Antibody variants against the signal recognition particle 19 kDa protein of Methanosphaera stadtmanae

Target sequence: MKTIIWPTYINSEHSRGEGRKLSLEESVEEPKIREISQSLKKLKIQYVVEHNKSYPGSWWEKSGRVVVEQEDMTKLELLRAIAKNIKNSRNN

Starting antibody Fv, with each chain numbered sequentially: VH: QVQLVQSGAEVKKPGASVKVSCKGSGYKFTSYYIHWVRQAPGQRLEWIGEIQPAKGETKYNQKFKGRVTLTVDISASTAYMELSSLRSEDTAVYYCARQRPLNALLIWGQGTLVTVSS VL: DVVMTQSPLSLPVTPGEPASISCRSSQSLLSSFGIDYLNWYLQKPGQSPQLLIYGATSRASGVPDRFSGSGSGTDFTLKISRVEAEDVGVYYCMQSLSDHYTFGQGTKVEIK

In silico complex, binder last:
Amino acid sequence: MKTIIWPTYINSEHSRGEGRKLSLEESVEEPKIREISQSLKKLKIQYVVEHNKSYPGSWWEKSGRVVVEQEDMTKLELLRAIAKNIKNSRNN
Amino acid sequence: QVQLVQSGAEVKKPGASVKVSCKGSGYKFTSYYIHWVRQAPGQRLEWIGEIQPAKGETKYNQKFKGRVTLTVDISASTAYMELSSLRSEDTAVYYCARQRPLNALLIWGQGTLVTVSS
Amino acid sequence: DVVMTQSPLSLPVTPGEPASISCRSSQSLLSSFGIDYLNWYLQKPGQSPQLLIYGATSRASGVPDRFSGSGSGTDFTLKISRVEAEDVGVYYCMQSLSDHYTFGQGTKVEIK
């Protein structure tokens, strides 16, 4: 299944109306596309980074996005795993 | 349905090489790592290595580095394990397995018996 | 290498009774994802291994709920609440945190 991951999905600086999909507690401040892709590499999930893409509700920000194809994790499970790894990696 | 089907049993002499195939079906072959695991008679499972099919990137158990080569043929949806300089202790059933996220081995091939005898 | 140690290595059981298998790792298996990379497999006689538990506690799809995993860090347990005849075989724990996956010795479960 094809899944699109926008940084706004896990960004604690964004409202749910701006695209956040996790609770503030689960989310991370200003996640970078590289942090998302490195989390996916560590999970051994194949991904493609699409630079110069903007989330529809935030057209003024070219955050990029990551496209993945995998069938074993739900989108929510994947977002939580990515956010957790970014937090833990930043605390190092 | 997701399947991994391996090539048939092999009998080899010491010093020879063997190449075992593992054909994947029912899924996008390039989206999942393929792992190889062996089991000598009466022994535990032993991890050999992994390959990322899209890029051909590999990691090997150091025990086998230098003797094992993992490759893929993407157009055939097939992974290969080649083991060279065979010895009698290489007699084992060789499995391929497809990884799921969180590094578990969910889908297994049926296994290929490789017998090395003089 | 991360060493995986199982006990017991042989486990004769009576059908309908519980069974418990221990697995200890030489290093913590807790990942940066907050999940332990500890997996349990069953190899039934004459068959390939099948995944039972991943992430120390999560059942793979289609695995009966009589199987449960617990533990974290270095100490893990697989429990079978009521053993059935189809549960015979060799159970392996595996760590997949490091770049070199390693299995325990195996626990042979037999009906008595």

All structures and binding outcomes here come from computed models of the interface, not from measurements.

Variant 1. Heavy Ser31→Leu replaced a serine that grazed target Gln46 and Glu69, and light Ser32→Thr replaced one hydrogen-bonded to target Lys42, Asn85 and Asn88. The pair was predicted to be slightly beneficial and became the running best. Leu31 packed against Glu69, while Thr32 kept the asparagine bonds, lost the Lys42 bond and rested against Asn88. The added packing may have just outweighed the losses, which included heavy Arg98's salt bridge to target Asp72.

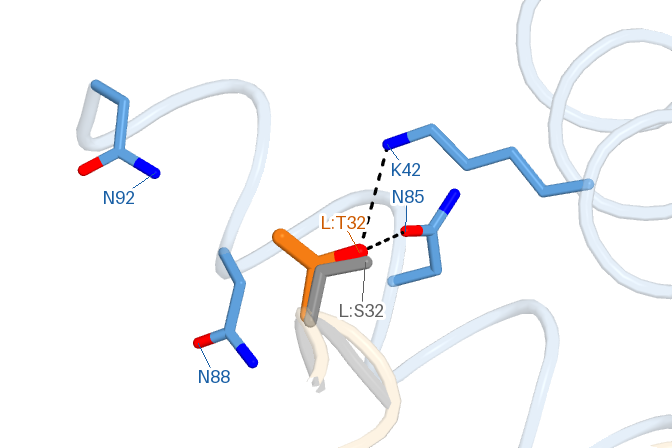
Light Ser32→Thr is shown near target Lys42, Asn85 and Asn88, with the old side chain gray, the new one orange and target residues blue. Only one of the repeated predictions is pictured each time, with dashes for its possible hydrogen bonds; the text goes by what most predictions agree on, which may be fewer bonds.

Variant 2. The swaps were heavy Gln99→Tyr, heavy Asn103→Gln and light Thr32→Ile. Gln99 had lain against target Lys44, Asn103 had brushed target residues 42–44, and Thr32 had bonded to target Asn85 and Asn88. The set was predicted to be neutral and was not kept. Tyr99 still met Lys44, Gln103 made no lasting contact, and Ile32 traded hydrogen bonds for packing. Gains and losses may have cancelled.

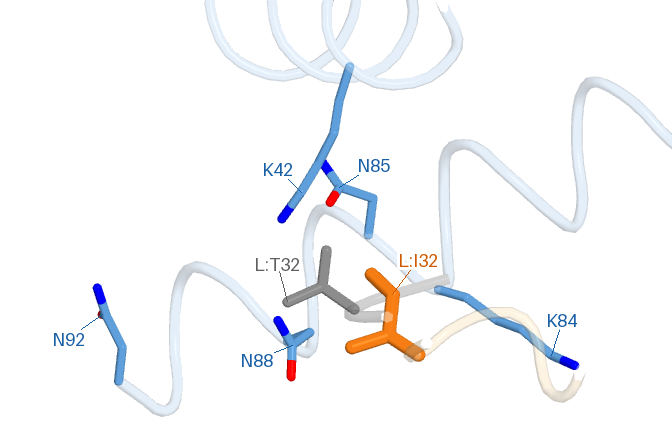
Light Thr32→Ile is shown near target Lys42, Asn85 and Asn88.

Variant 3. Heavy Tyr33→Phe and heavy Gln99→Phe changed residues packed against target Lys44, while light Ser58→Asp changed one without steady target contact. The modelled interaction got much stronger, and this became the running best. Both phenylalanines lay against Lys44, and Asp58 stayed unengaged. Heavy Leu102 reached target Met73 and heavy Arg98 regained its salt bridge, although light Tyr101 lost its hydrogen bond to Lys44. Nonpolar rings plausibly suited the lysine's long hydrocarbon stem, but no swap was tested alone.

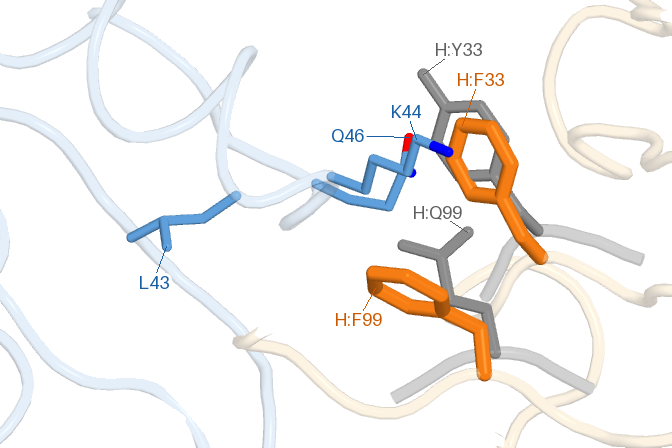
Heavy Gln99→Phe and Tyr33→Phe are shown with target Leu43, Lys44 and Gln46.

Variant 4. Heavy Phe33→Tyr restored the hydroxyl on a ring touching target Lys44, and heavy Leu106→His changed a residue that skimmed target Asp72. The swaps were predicted to be harmless but offered no gain, so the running best stood. Both contacts stayed much the same. Either ring seemed acceptable at heavy 33, suggesting that removing the hydroxyl had not driven variant 3.

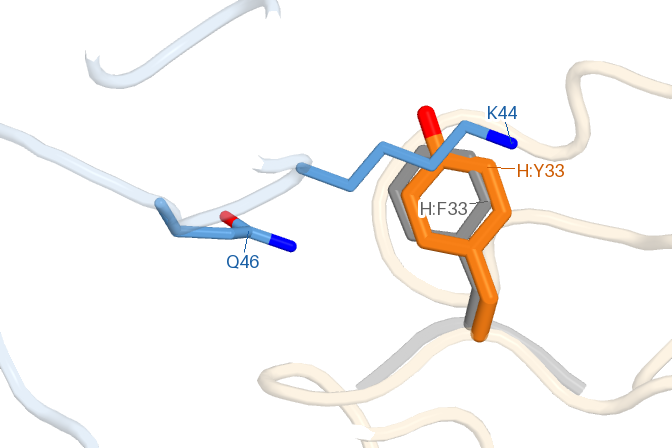
Heavy Phe33→Tyr is shown with target Lys44 and Gln46.

Variant 5. This combined heavy Leu31→Arg, heavy Leu102→Met and light Phe33→Val. Leu31 had touched target Gln46 and Glu69, Leu102 had touched target Met73, and the light-chain ring had spanned target Ser39, Lys42, Leu43, Ala81 and Asn85. By the model, the variant was far less likely to bind, and it was dropped. The antibody could not be placed reliably, so new contacts were unknown. Valine may have been too small to cover that helical surface, though the other swaps could also have contributed.

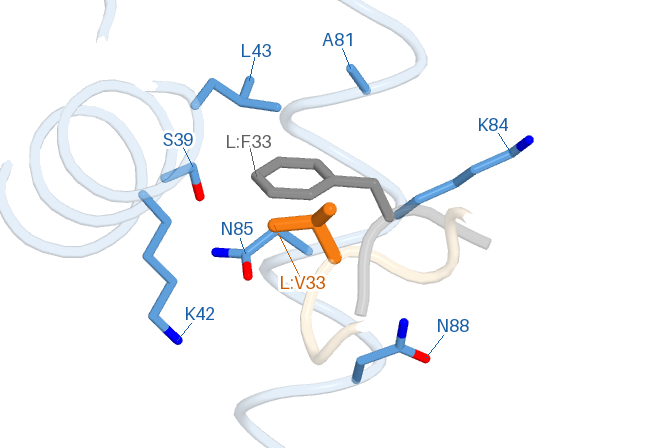
Light Phe33→Val is shown with target Ser39, Lys42, Leu43, Ala81 and Asn85.

Variant 6. Heavy Tyr32→Arg replaced a residue hydrogen-bonded to the backbone of target Glu71, and light Gly34→Tyr replaced one at the fringe of target Lys84 and Asn88. The pair was predicted to be strongly deleterious and was discarded. Arg32 formed a salt bridge with target Asp72 and Tyr34 bonded to Asn88, but light Thr32 lost its backbone bond to Asn88 and light Phe33 left target Ser39. Replacing a flexible glycine with a bulky ring may have distorted this light-chain loop.

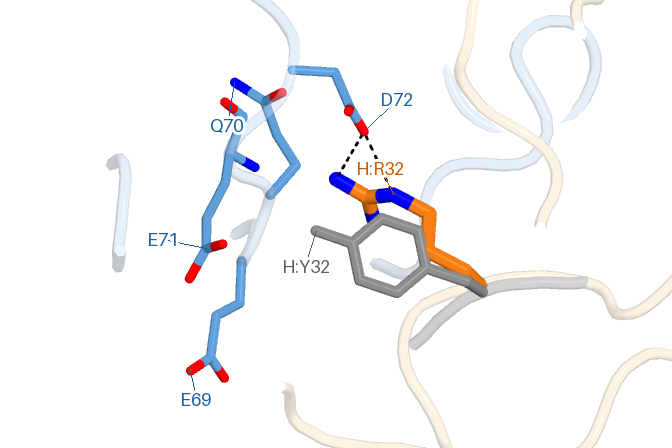
Heavy Tyr32→Arg is shown with target Glu69, Gln70, Glu71 and Asp72.

Variant 7. Heavy Gln52→Asn shortened a side chain that only brushed target Gln46, and heavy Phe99→Leu removed a ring from beside target Lys44. The modelled interaction was about as strong as before, leaving the running best in place. Asn52 hydrogen-bonded to Gln46 and Leu99 kept the Lys44 packing, while heavy Arg98 and Leu102 lost their contacts with target Asp72 and Met73. An aromatic ring appeared unnecessary at heavy 99.

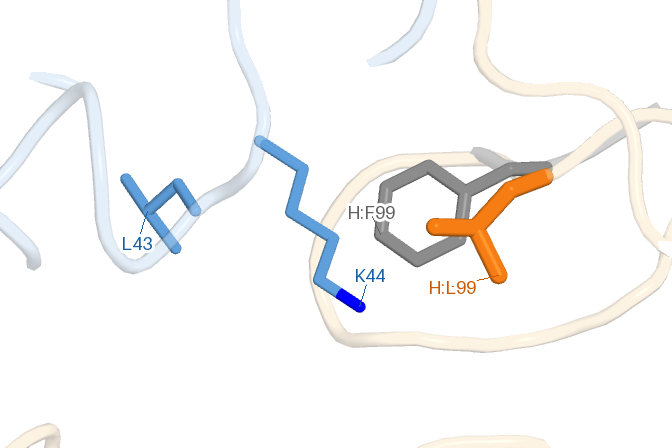
Heavy Phe99→Leu is shown with target Leu43 and Lys44.

Variant 8. The heavy chain received Lys28→Tyr, Thr30→Leu and Pro101→Leu. Lys28 had formed a salt bridge with target Glu69, Thr30 had grazed target Gln46, and Pro101 had nestled against target Ile45, Asp72 and Met73. The set was predicted to be very harmful and was not kept. Leu101 retained proline's contacts and added target Gln70, but Tyr28 hardly reached Glu69 and Leu30 had no steady partner. Losing the charge pair, proline's backbone rigidity or both could explain the decline.

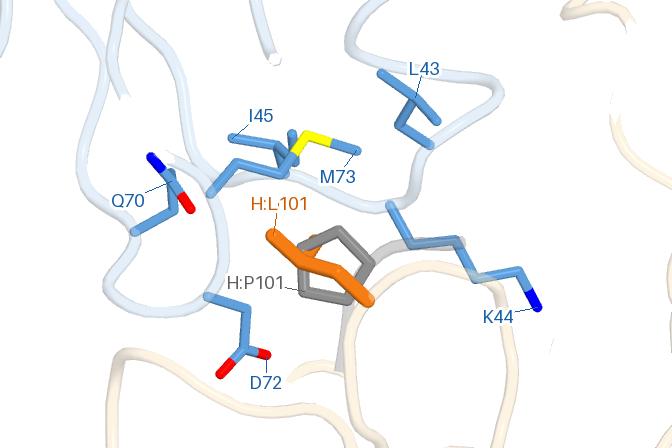
Heavy Pro101→Leu is shown with target Ile45, Gln70, Asp72 and Met73.

Variant 9. Heavy Phe33→Trp and heavy Phe99→Leu altered the rings against target Lys44, and light Tyr37→Leu altered a marginal contact with target Leu43. By the model, this variant was about as likely to bind as the running best, which was retained. Trp33 and Leu99 both packed against Lys44, while Leu37 made no stable contact. The space around the lysine seemed to accept hydrophobic groups of different shapes.

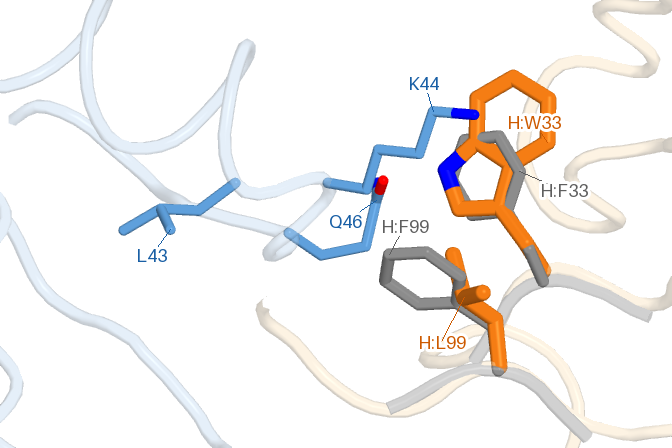
Heavy Phe99→Leu and Phe33→Trp are shown with target Leu43, Lys44 and Gln46.

Variant 10. Heavy Leu31→Ser and heavy Phe99→Gln restored starting residues where leucine had touched target Gln46 and Glu69 and phenylalanine had touched target Lys44. The modelled interaction got much weaker, and neither swap was kept. Ser31 scarcely reached its neighbours, and heavy Leu102 lost target Met73, although Gln99 still lay against Lys44. This supported a role for hydrophobic bulk at one or both positions, since heavy Phe33 and light Asp58 remained and did not preserve the gain.

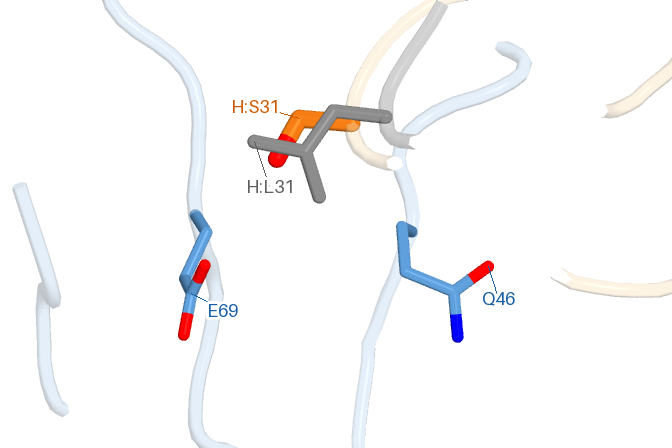
Heavy Leu31→Ser is shown with target Gln46 and Glu69.

Variant 11. The heavy-chain swaps were Leu31→Asn, Phe33→Ser and His35→Glu. Leu31 had rested against target Gln46 and Glu69 and Phe33 against target Lys44, while His35 had no regular contact. The combination was predicted to be deleterious and was set aside. Asn31 bonded to the Glu69 backbone, but neither Ser33 nor Glu35 engaged the target. The new hydrogen bond probably failed to repay the lost packing.

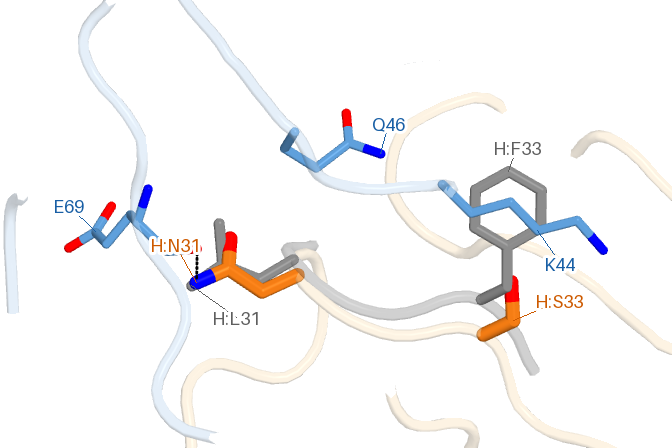
Heavy Leu31→Asn and Phe33→Ser are shown with target Lys44, Gln46 and Glu69.

Variant 12. Light Thr32→Tyr replaced the hydrogen-bonding partner of target Asn85 and Asn88, and light Phe33→Gln replaced the ring over target Leu43, Ala81 and their neighbours. The model made binding far less likely, and the running best was unchanged. No dependable arrangement of the complex emerged from which to read contacts. The parallel with variant 5 pointed to light Phe33 as an anchor, although it was never changed alone.

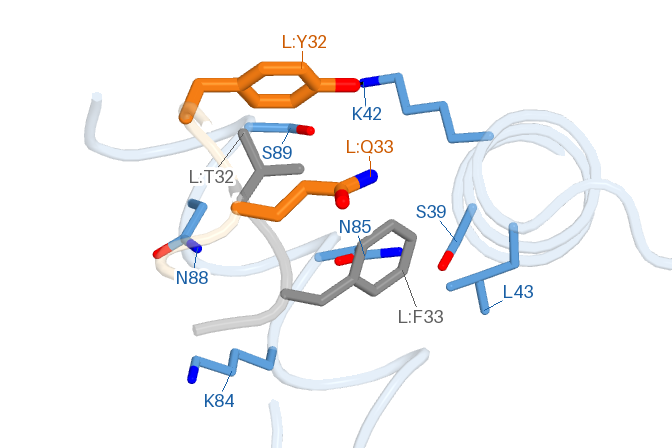
Light Phe33→Gln and Thr32→Tyr are shown with target Lys42, Leu43, Asn85 and Asn88.

Variant 13. Heavy Gln52→Asn and light Tyr37→Leu changed residues in glancing contact with target Gln46 and Leu43, respectively. The pair was predicted to be neutral and was not adopted. Asn52 and the backbone of heavy Thr30 bonded to Gln46, while Leu37 had no steady partner. Losses elsewhere, including heavy Tyr32's bond to target Glu71, may have offset those gains.

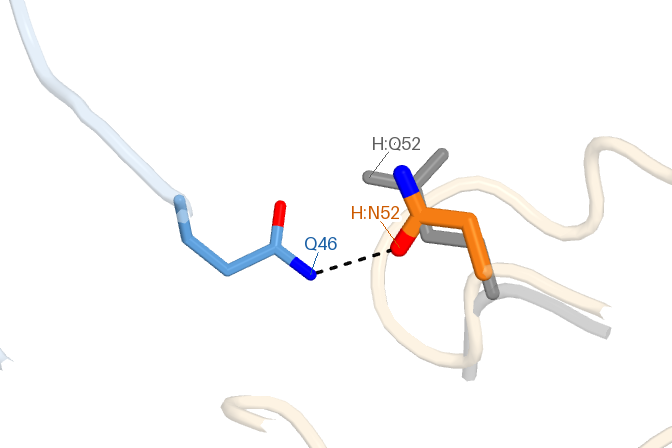
Heavy Gln52→Asn is shown with target Gln46.

Variant 14. This combined heavy Pro101→Met, heavy Leu102→Val and light Gly34→Gln. Pro101 had covered target Ile45, Asp72 and Met73, Leu102 had also met Met73, and Gly34 had skirted target Lys84 and Asn88. The swaps were predicted to be very harmful together and were dropped. Met101 kept only Met73 and Val102 lost its hold, though Gln34 leaned against Lys84. Poorer packing by the heavy-chain loop was a likely cause, with the loss of glycine another possibility.

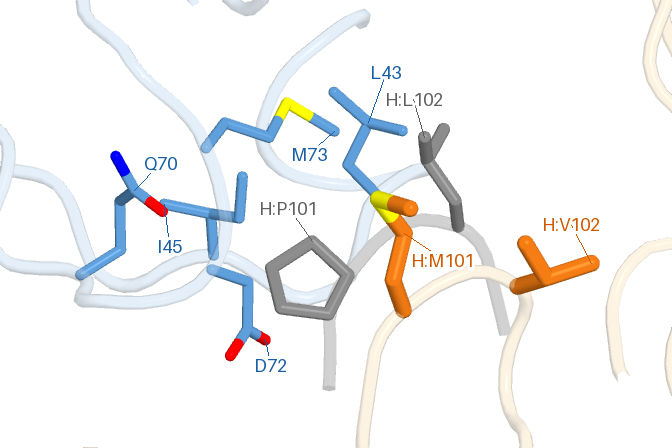
Heavy Pro101→Met and Leu102→Val are shown with target Leu43, Ile45, Asp72 and Met73.

Variant 15. Heavy Gln52→Asn, at the residue brushing target Gln46, was paired with light Ile35→Val, at a residue without steady target contact. The modelled interaction got stronger, and this became the running best. Asn52 and the heavy Thr30 backbone bonded to Gln46, heavy Leu102 gained target Leu43, and heavy Arg98 lost its salt bridge. The same Gln46 bonds had brought no net gain in variants 7 and 13, so they did not explain the result by themselves. Val35 remained unengaged but may have helped indirectly, or the earlier companion swaps may have masked a benefit of Asn52.

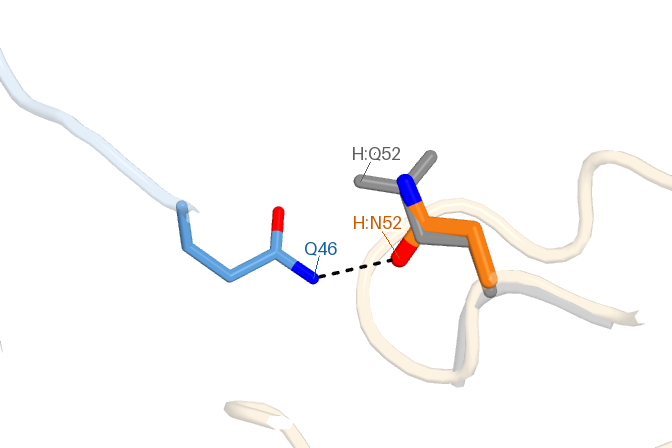
Heavy Gln52→Asn is shown beside target Gln46.

Variant 16. Heavy Tyr32→Lys replaced a residue that now only grazed target Gln70, Glu71 and Asp72, and heavy Pro101→Arg replaced the proline against target Ile45, Asp72 and Met73. The pair was predicted to be harmful and was not kept. Lys32 formed salt bridges with Glu71 and Asp72, but Arg101 turned to target Lys42 and Leu43, bringing its positive charge near target Lys44. Heavy Phe99 also lost contact with Lys44. Repulsion and lost packing probably outweighed the new charge pairs.

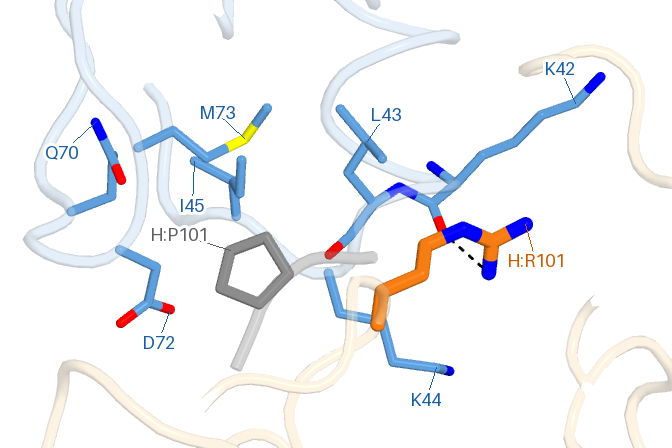
Heavy Pro101→Arg is shown with target Lys42, Leu43, Lys44, Ile45, Asp72 and Met73.

The best design overall was variant 15, which by the model was far more likely to bind than the starting antibody and had a confidently predicted interface. It carried heavy Ser31→Leu, Tyr33→Phe, Gln52→Asn and Gln99→Phe, with light Ser32→Thr, Ile35→Val and Ser58→Asp.

Final sequence: VH: QVQLVQSGAEVKKPGASVKVSCKGSGYKFTLYFIHWVRQAPGQRLEWIGEINPAKGETKYNQKFKGRVTLTVDISASTAYMELSSLRSEDTAVYYCARFRPLNALLIWGQGTLVTVSS VL: DVVMTQSPLSLPVTPGEPASISCRSSQSLLSTFGVDYLNWYLQKPGQSPQLLIYGATDRASGVPDRFSGSGSGTDFTLKISRVEAEDVGVYYCMQSLSDHYTFGQGTKVEIK

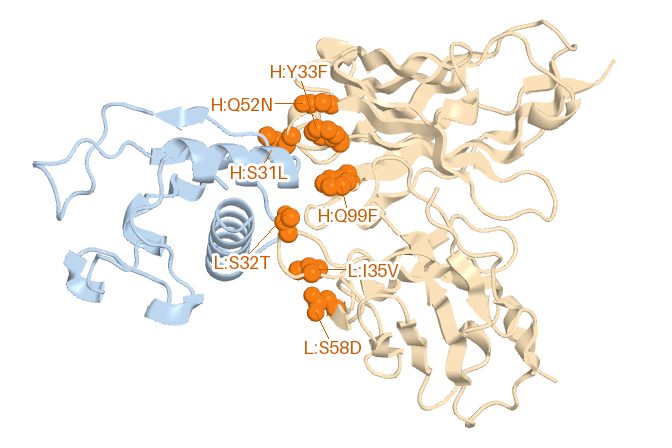
The whole final complex is shown with the target pale blue, the antibody pale orange and the side chains that differ from the start as orange spheres.

The predictions favored hydrophobic packing bordered by polar contacts, though every preference was inferred from combined swaps. Around target Lys44, they favored an aromatic residue at heavy 33 and phenylalanine or leucine at heavy 99, with heavy Glu50 pairing with the charge. On the target's helices, they favored light Phe33, flanked by a small hydrogen-bonding residue at light 32 and glycine at light 34. Heavy Pro101 and Leu102 covered target Leu43, Ile45, Asp72 and Met73. Heavy Lys28 and Leu31 suited target Glu69, while heavy Asn52 supplied a hydrogen bond to target Gln46.

The predictions disfavored variants that replaced light Phe33, light Gly34 or heavy Pro101, exchanged the hydrophobic groups at heavy 31, 33 and 99 for smaller polar ones, or brought positive charge near target Lys44. New salt bridges from heavy 32 to target Glu71 or Asp72 did not rescue variants that lost contacts elsewhere, so the models favored preserving the packing before adding charge pairs.